# Designing a minibinder against a Vibrio acetyltransferase

The target is a GNAT family acetyltransferase from Vibrio, or possibly one domain of it. Its site spans helices, loops and strands, mixing nonpolar surface with charges of both signs.

Target sequence: MTMEWLPAEDKHFARVLTRTNMTPYYDKYGIHWDDEMFDESWLHFDNFEIYNSGQRVGIVRFSHDDNAVYLRDLQIDAHHQNKGAGAATIHFAKQYCQQAAKSELRLRVFSDNPAKALYERLGFVTVGTDDSLIRMATPV

Starting binder, 68 residues: MSEERAERIARKIKRVLKLSDSARVRIEQIDPDYVRVYIEDKGKKSELEVLIDGYGLMFNKEYSLVED

This is the structural model for those sequences.
């Protein structure tokens, strides 16, 4: 398995993948998806594509403030899920956080998303809850 | 947040809540993804909290609106 994280240029791939993966949660929790909000985030986030052995398998996207890096999106194509790409990308995210000189990596995850268990195994702890969303953080 | 981003979010809130075109919406950022929203529409003033998460809006039901 050879993992690469390269600057993303394909906003359409990222939007379609994100909407596809997140629609079941958005529908369940009454969240009003907005393409304009995604498009705005593209301009302000650091966007990466995830490659496994030369094949594009997903996206990972970040923002940061003075205190922390925020993992805004980690989306893996359904055909490539559960094959270690998610865990490898979290290790990349920790390196990104160190290179940005931030001491904490933060994320939000729906309480019923199986990714929550992965984040816990990789050192994230719950630091708060906003309705159906769990805020998690790890020192880096 | 930027003034431009706040204006876009305010327009979305007006649309989702079906406020009048003359409604005034002011946004106060509480943390990176959480805002308090002040609305004046048709002589009524209200406040609510909105979660701006990822690519959608979720209205926090714990926040009460002002009644007639």
């Amino acid at each position: 398995m050879t993992m690469e994280w390269l600057p993303a240029e394909d906003k359409h791939f990222a939007r379609v993948l994100t909407r596809t993966n997140m629609t079941p949660y958005y529908d369940k929790y009454g969240i009003h998806w907005d393409d304009e909000m995604f498009d705005e985030s593209w301009l302000h986030f650091d966007n990466f594509e995830i490659y496994n052995s030369g094949q594009r398998v997903g996206i990972v996207r970040f923002s940061h403030d003075d205190n922390a890096v925020y993992l805004r999106d980690l989306q893996i194509d359904a055909h490539h899920q559960n094959k270690g790409a998610g865990a490898a990308t979290i290790h990349f995210a920790k390196q990104y956080c160190q290179q940005a000189a931030k001491s904490e990596l933060r994320l939000r995850v729906f309480s019923d998303n199986p990714a929550k268990a992965l984040y816990e195994r990789l050192g994230f702890v719950t630091v708060g809850t906003d309705d159906s969303l769990i805020r998690m953080a790890t020192p880096v | 947040m930027s003034e431009e981003r706040a204006e876009r979010i305010a327009r979305k809130i007006k649309r989702v809540l079906k406020l009048s075109d003359s409604a005034r919406v002011r946004i106060e950022q509480i943390d990176p993804d959480y805002v308090r929203v002040y609305i004046e529409d048709k002589g009524k003033k209200s406040e609510l909290e909105v979660l701006i998460d990822g690519y959608g809006l979720m209205f926090n039901k714990e926040y009460s609106l002002v009644e007639d």

On the target, a loop from Gly30 to Asp34 lies between helical stretches bearing Tyr26 and Tyr29 on one side and Glu36, Met37, Phe38 and Glu40 on the other. The target's strands contribute Arg61, Arg72, Asp73, Arg108 and Asp130.

All structures and outcomes here are computed rather than measured, and each effect reflects how a predicted interface is rated. Every candidate is compared with its parent sequence, the best design so far. Residues are the binder's unless identified as the target's.

## Strand 3 and the adjoining loop

Can Asp53→Arg be regarded as beneficial for engaging the target? Yes, it is predicted to be highly beneficial. The starting binder has no reliable placement, whereas this candidate docks with Arg53, on strand 3, against the target's Ile31. The longer side chain may supply packing that aspartate cannot, despite the like charge of the target's Arg108 nearby. This becomes the parent sequence.

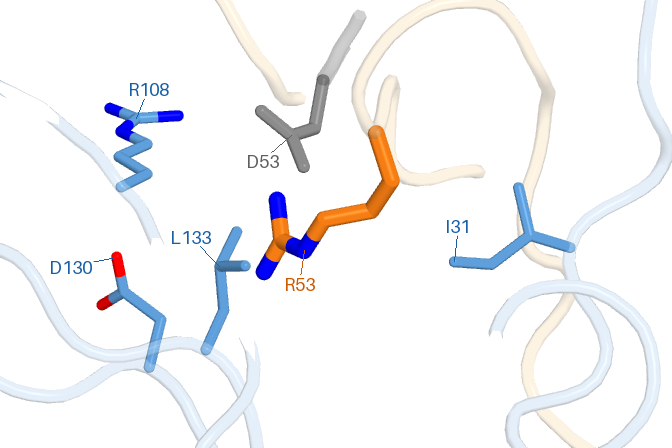
Asp53→Arg, with the old side chain in gray, the new in orange, and target Ile31, Arg108, Asp130 and Leu133 in blue. These views use one predicted model apiece and draw its polar contacts as dashes; a bond that most other predictions lack is treated as absent in the text.

With Arg53→Trp, does the binder become less sticky toward the target? Yes, it is modelled as less sticky. Tryptophan keeps the contact with target Ile31, reaches target Phe110 and Leu133, and removes the like-charge pairing. These apparent gains do not explain the decline, though a flexible, charged side chain may suit the spot better than a rigid ring. Arg53 stays.

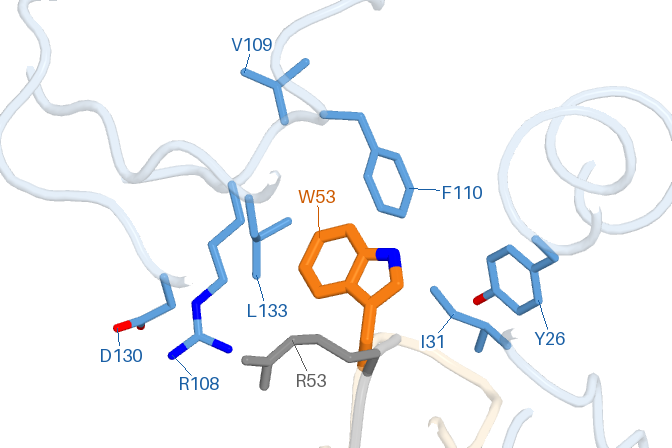
Arg53→Trp beside target Ile31, Arg108, Phe110 and Leu133.

How does Ile52→Phe with Tyr55→Asp stack up against the parent sequence? It falls far behind in predicted binding and has no dependable placement. In the parent, Ile52 only grazes target Met37, but the loop residue Tyr55 nestles among target Thr18, Trp33, Met37, Phe38 and Asp73. It also hydrogen-bonds to target Arg61 and Asp73 and, through its backbone, to target Tyr26 and Asp34. Aspartate would probably underfill this pocket and repel target Asp73, although added bulk at 52 may share the blame. Neither mutation is kept.

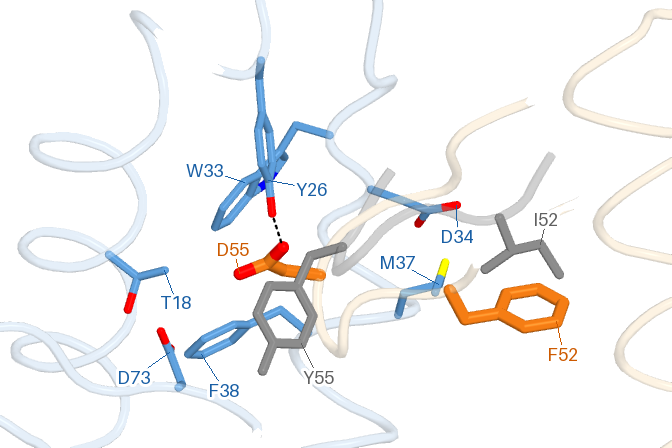
Tyr55→Asp and Ile52→Phe with target Thr18, Trp33, Met37, Phe38 and Asp73.

## Helix 1 and strand 4

Do Arg11→Val, Lys12→Asp and Leu57→Glu make a better or a worse binder? A much worse one is predicted, with no convincing docked arrangement. On the parent's helix 1, Arg11 brushes target Glu36, while Lys12 lies against target His32 and Asp34 and hydrogen-bonds to the backbone of target Trp33. Leu57, on strand 4, pairs backbones with target His32 and rests on target Met37. New acids plausibly fit poorly beside target Asp34 and the nonpolar methionine, but the effects cannot be separated. All are discarded.

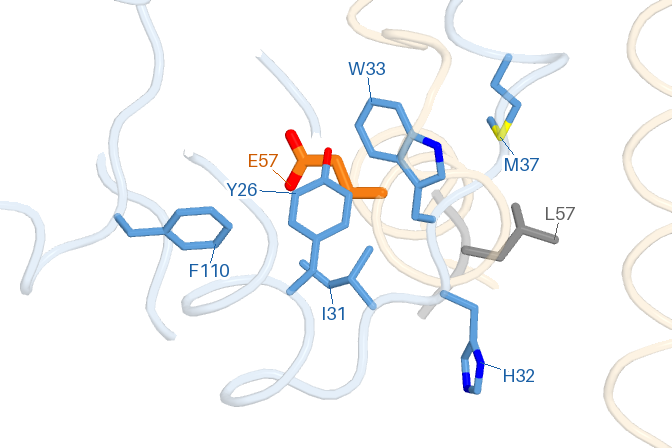
Leu57→Glu, overlaid on the earlier design's pose, near target His32, Trp33 and Met37.

Is Lys12→Arg with Val16→Ile beneficial for engaging the target? Yes, the pair is computed to be beneficial. Arg12 retains the hydrogen bond to the backbone of target Trp33 but gives up packing against target His32 and Asp34. Ile16 touches target His32 as valine does, and Arg5 loses its packing against target Glu40. Isoleucine may cover the histidine more fully, but the contacts offer no clear explanation. Both mutations enter the parent sequence.

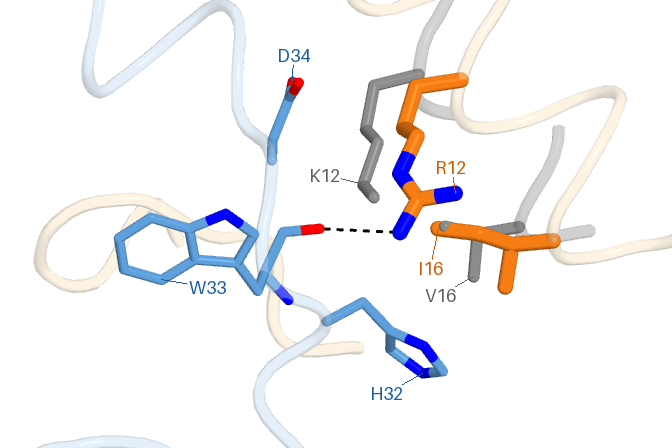
Lys12→Arg and Val16→Ile facing target His32, Trp33 and Asp34.

Does Met58→Lys leave the binder less sticky? No, it is expected to be about equally sticky. Like methionine, lysine lies along target Ile31, and it adds a hydrogen bond to the backbone of target Tyr29 and a salt bridge to target Asp131. Tyr55 also reaches target Phe45. The cost of drawing a charge out of water may offset the new bonds. The parent keeps Met58.

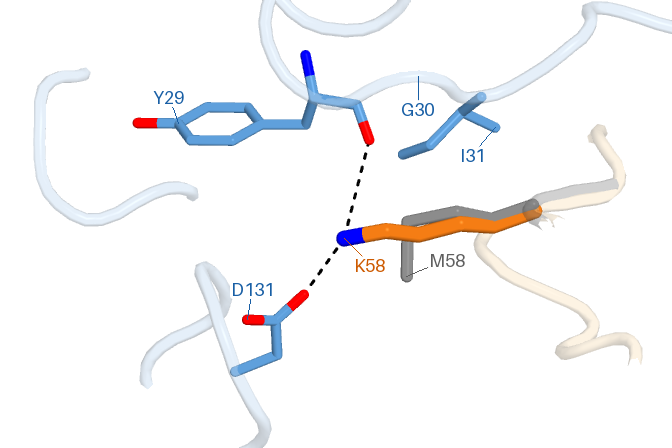
Met58→Lys beside target Tyr29, Gly30, Ile31 and Asp131.

Where does the candidate with Arg5→Glu, Ile9→Val and Met58→Pro stand against the parent sequence? Far behind on modelled binding, with its position on the target uncertain. In the parent, Arg5 forms a salt bridge with target Glu40, Ile9 meets target Met37, and Met58 meets target Ile31. Charge reversal, a shorter nonpolar side chain and a strand-distorting proline could each contribute. None is retained.

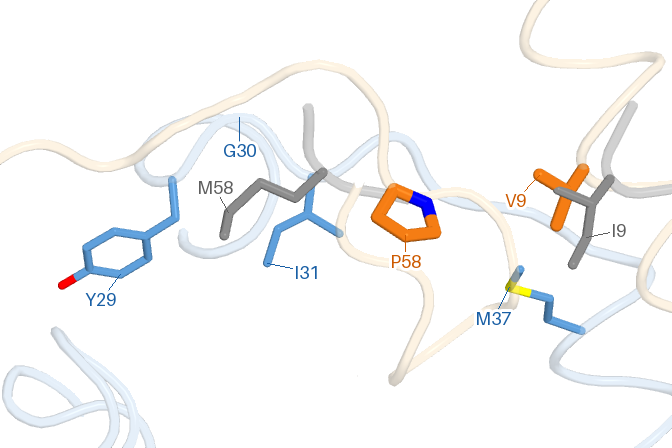
Met58→Pro and Ile9→Val, overlaid on the earlier design's pose, near target Ile31 and Met37.

Is the binder better or worse with Arg12→Gln and Gly56→Leu? It is predicted to be far worse and no longer docks convincingly. The parent's Arg12 bonds to the backbone of target Trp33, while Gly56, on strand 4, skims target Tyr26, Ile31 through Asp34, and Met37. So close an approach probably leaves no room for leucine, though losing the arginine may matter too. The parent is unchanged.

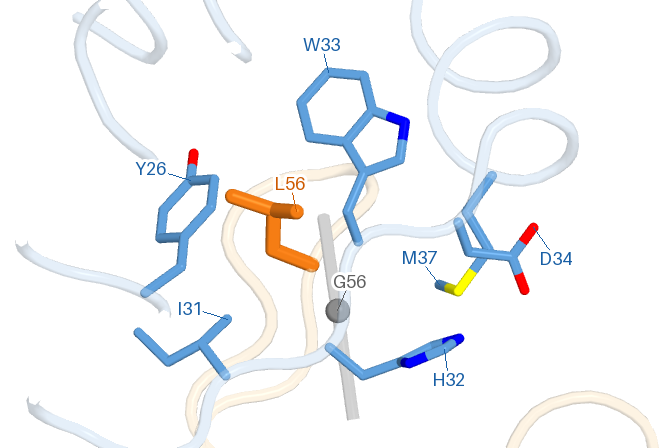
Gly56→Leu among target Tyr26, Ile31, His32, Trp33, Asp34 and Met37.

## Around the target's Ile31 and Arg108

Can Asp33→Gln with Arg53→Tyr be counted as beneficial? No, the pair is detrimental to predicted binding. The salt bridge from the binder's loop residue Asp33 to target Arg108 dwindles to a glancing contact. Tyr53 keeps target Ile31 and adds target Phe110 and Leu133, as tryptophan does. Either the lost charge pair or the ring could be responsible, and both mutations are dropped.

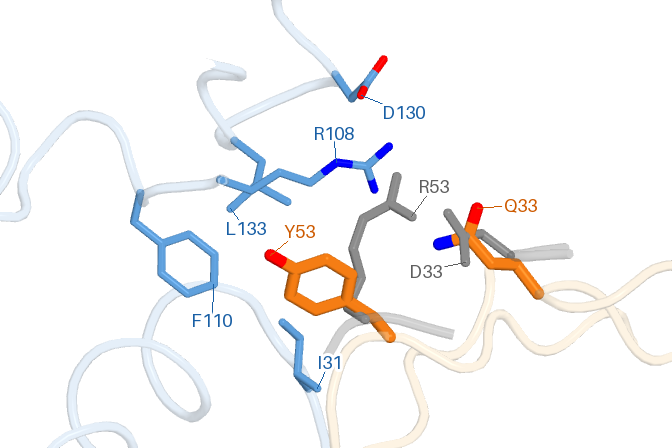
Arg53→Tyr and Asp33→Gln near target Ile31, Arg108, Phe110 and Leu133.

With Ile52→Val and Arg53→Tyr, does the binder lose stickiness? Yes, it is computed to be less sticky. Position 52 still only grazes target Met37, while Tyr53 spreads from target Ile31 onto target Arg108, Phe110 and Leu133. Tyr55 gains target Ser41 and Phe45, but Arg12 loses its bond to target Trp33. Tyrosine is not tested alone, yet every candidate with a ring at 53 trails its parent, suggesting that broader packing cannot replace arginine. Neither mutation is adopted.

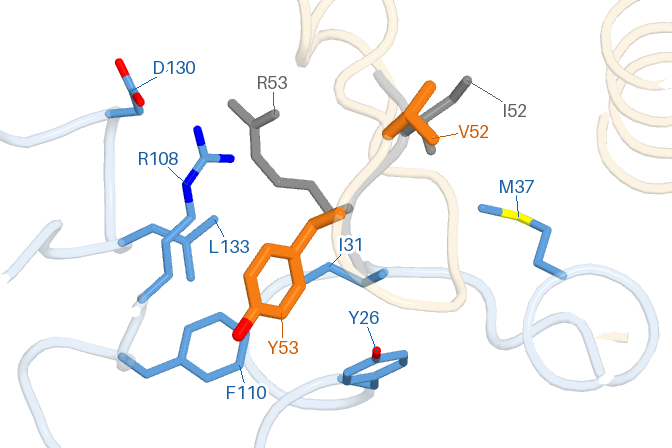
Arg53→Tyr and Ile52→Val with target Ile31, Met37, Arg108, Phe110 and Leu133.

## Along the target's His32 to Glu40

How does the combination of Arg8→Gln, Ile16→Val and Phe59→Val compare with the parent sequence? It is behind in expected binding. Arg8 leans on target Glu36, whereas Gln8 scarcely reaches target Glu40. Position 16 still meets target His32, but position 59, on strand 4, loses its hold on that ring. Arg12 trades its bond to target Trp33 for contact with target Met37, and Arg15 gains salt bridges to target Asp34 and Glu36. Thinner cover around the histidine is one possible cause. The parent stands.

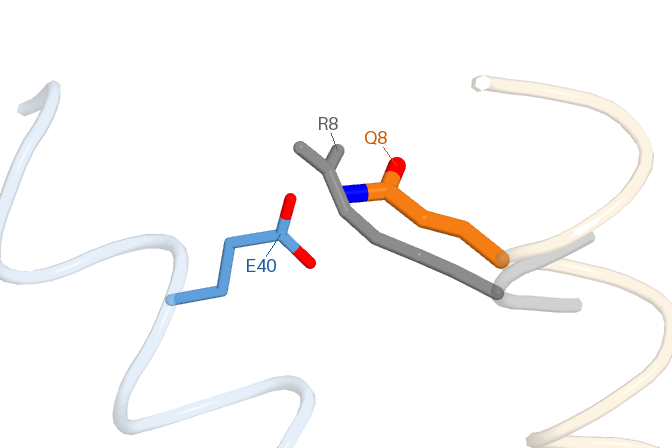
Arg8→Gln near target Glu40, with the old binder overlaid on the new pose.

Do Arg5→Glu and Tyr55→Asn yield a better or a worse binder? A worse one, by prediction. Position 5 loses its salt bridge to target Glu40. Asn55 preserves the backbone hydrogen bonds and still touches target Trp33 and Phe38, but loses target Thr18, Met37, Arg61 and Asp73. Arg8 leaves target Glu36, and Arg12 shifts from target Trp33 to target Asp34, Met37 and Glu40. Asparagine seems too short for the pocket, although the charge reversal may also cost something. Both are set aside.

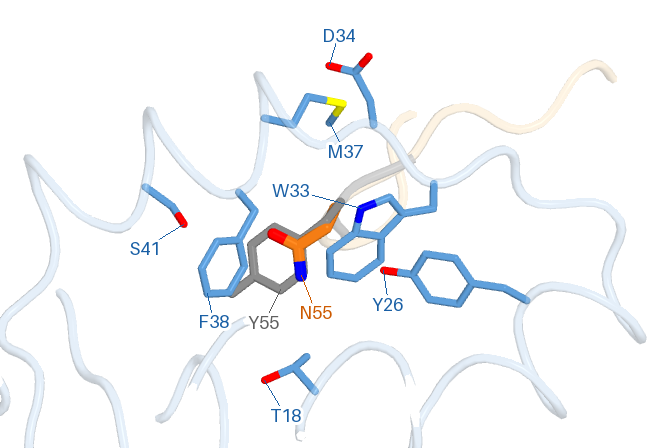
Tyr55→Asn among target Thr18, Tyr26, Trp33, Asp34 and Phe38.

## The rim of the site and the surface beyond

Are Gly54→Glu, Met58→Lys and Glu62→Asp together beneficial for engaging the target? Yes, they are modelled as beneficial. Where Gly54 merely brushes target Tyr26, Glu54 extends from the loop to rest on target Phe45 and form salt bridges with target Arg72 and Arg108. Lys58 keeps target Ile31, adds packing against target Tyr29 and Gly30, and again bonds to the target's Tyr29 backbone and Asp131. Position 62 makes no lasting contact either way.

Elsewhere, Arg8 moves from target Glu36 to Glu40, Arg12 exchanges target Trp33 for Asp34 and Met37, and Tyr55 loses target Met37. Since Met58→Lys alone changes little, an acid beside the target's arginines is the likeliest explanation, but no candidate isolates it. All three mutations join the parent sequence.

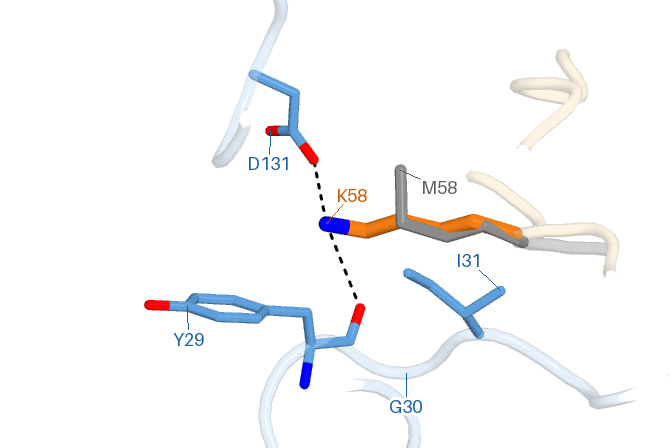
Met58→Lys with target Tyr29, Gly30, Ile31 and Asp131.

Does Ser46→Ala make the binder less sticky? No, predicted stickiness is about the same. Neither side chain at this strand 3 position steadily contacts the target, which probably makes the hydroxyl dispensable. Lys58 loses its packing against target Tyr29 with little apparent consequence. Ser46 remains.

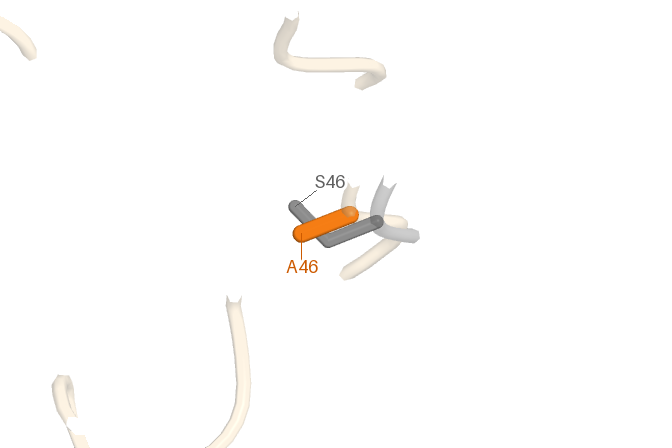
Ser46→Ala, with no target residue close enough to draw.

How does Asp31→Glu with Val66→Leu measure up against the parent sequence? It comes out ahead in computed binding. Position 31, on strand 1, and position 66, on helix 2, have no persistent target contact before or after. Ile16 gains packing against target Asp34 while Arg12 loses its salt bridge to that residue. The contacts do not account for the gain, which might arise indirectly through the binder's fold. Both mutations are carried forward.

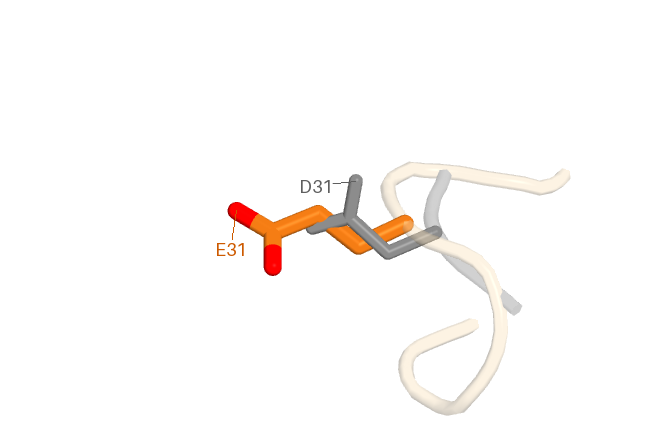
Asp31→Glu, with no target residue near enough to show.

## Strand 4 and the end of the chain

Do Gly56→Ala and Leu57→Pro turn this into a better or a worse binder? A far worse one is expected, with no trustworthy docking. The parent's Gly56 lies close along the target loop, and Leu57 pairs with the backbone of target His32 while touching target Met37. Proline lacks the amide hydrogen used in strand pairing, and even alanine's methyl group may crowd position 56. Either could disrupt the fit, and neither is kept.

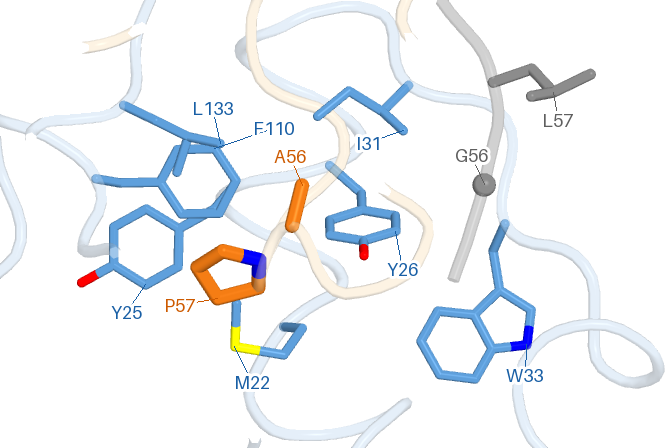
Leu57→Pro and Gly56→Ala, overlaid on the earlier design's pose, near target Tyr26, Ile31 and Trp33.

Can Lys58→Asp be considered beneficial? No, it is predicted to be severely detrimental, leaving the binder without a reliable placement. Lys58 lies against target Tyr29 and Ile31, bonds to that tyrosine's backbone and pairs with target Asp131. Because uncharged methionine is tolerated here, the lost salt bridge is unlikely to be the whole cause. Aspartate probably also sacrifices packing and repels target Asp131. Lys58 stays.

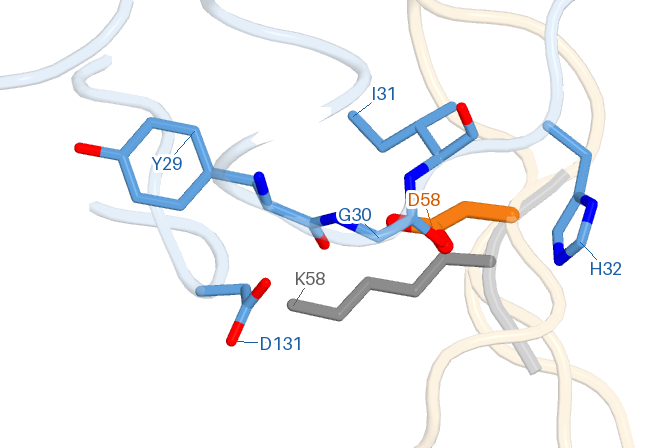
Lys58→Asp, overlaid on the earlier design's pose, near target Tyr29, Ile31 and Asp131.

With Lys61→Gly and Asp68→Asn, does the binder become less sticky? No, it is modelled as roughly equally sticky. Both positions lie in loops without steady target contact in either form, so their charges seem to matter little to the interface. The parent sequence is retained.

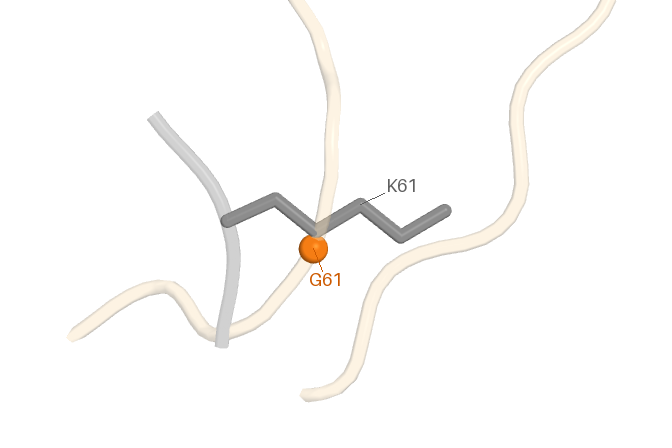
Lys61→Gly, with no target residue close enough to appear.

## The whole interface

The best design overall carries Lys12→Arg, Val16→Ile, Asp31→Glu, Asp53→Arg, Gly54→Glu, Met58→Lys, Glu62→Asp and Val66→Leu. Its predicted binding is far better than that of the starting binder, and its interface is modelled with confidence.

Final sequence: MSEERAERIARRIKRILKLSDSARVRIEQIEPDYVRVYIEDKGKKSELEVLIREYGLKFNKDYSLLED

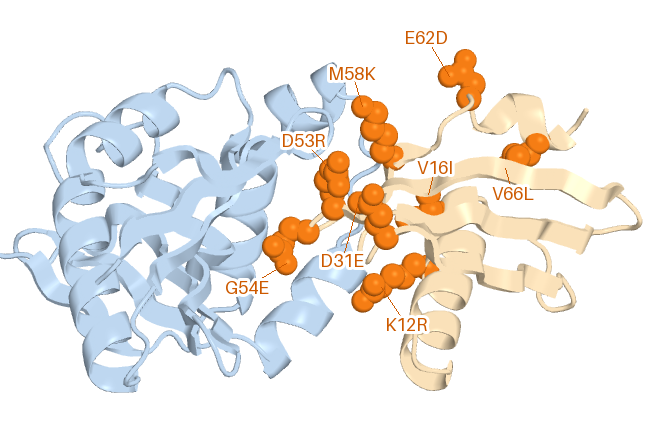
The final complex, with the target pale blue, the binder pale orange and side chains that differ from the start as orange spheres.

The predictions favor an interface built around binder positions 53 to 59. Arginine is preferred at 53, where it finally lies against target Ile31 and Leu133 and forms a salt bridge with target Asp130. Glu54 complements target Arg72 and Arg108, and the binder's Asp33 also pairs with the latter. Tyr55 fills an aromatic pocket and hydrogen-bonds to target Arg61 and Asp73. Gly56 appears to permit the close approach that lets Leu57 pair backbones with target His32. Position 58 suits a long side chain, lysine or methionine, along target Ile31.

Around this core, Phe59 and Ile16 cover target His32, while Arg8, Arg12 and Arg15 present positive charge to the target's acidic Asp34, Glu36 and Glu40.

Single mutations in these predictions argue against aspartate at 53 or 58 and tryptophan at 53. With less certainty, because the mutations come in groups, the predictions also favor avoiding tyrosine at 53, small polar residues at 55, anything larger than glycine at 56, proline in strand 4, and acids at 57 or on the contact face of helix 1.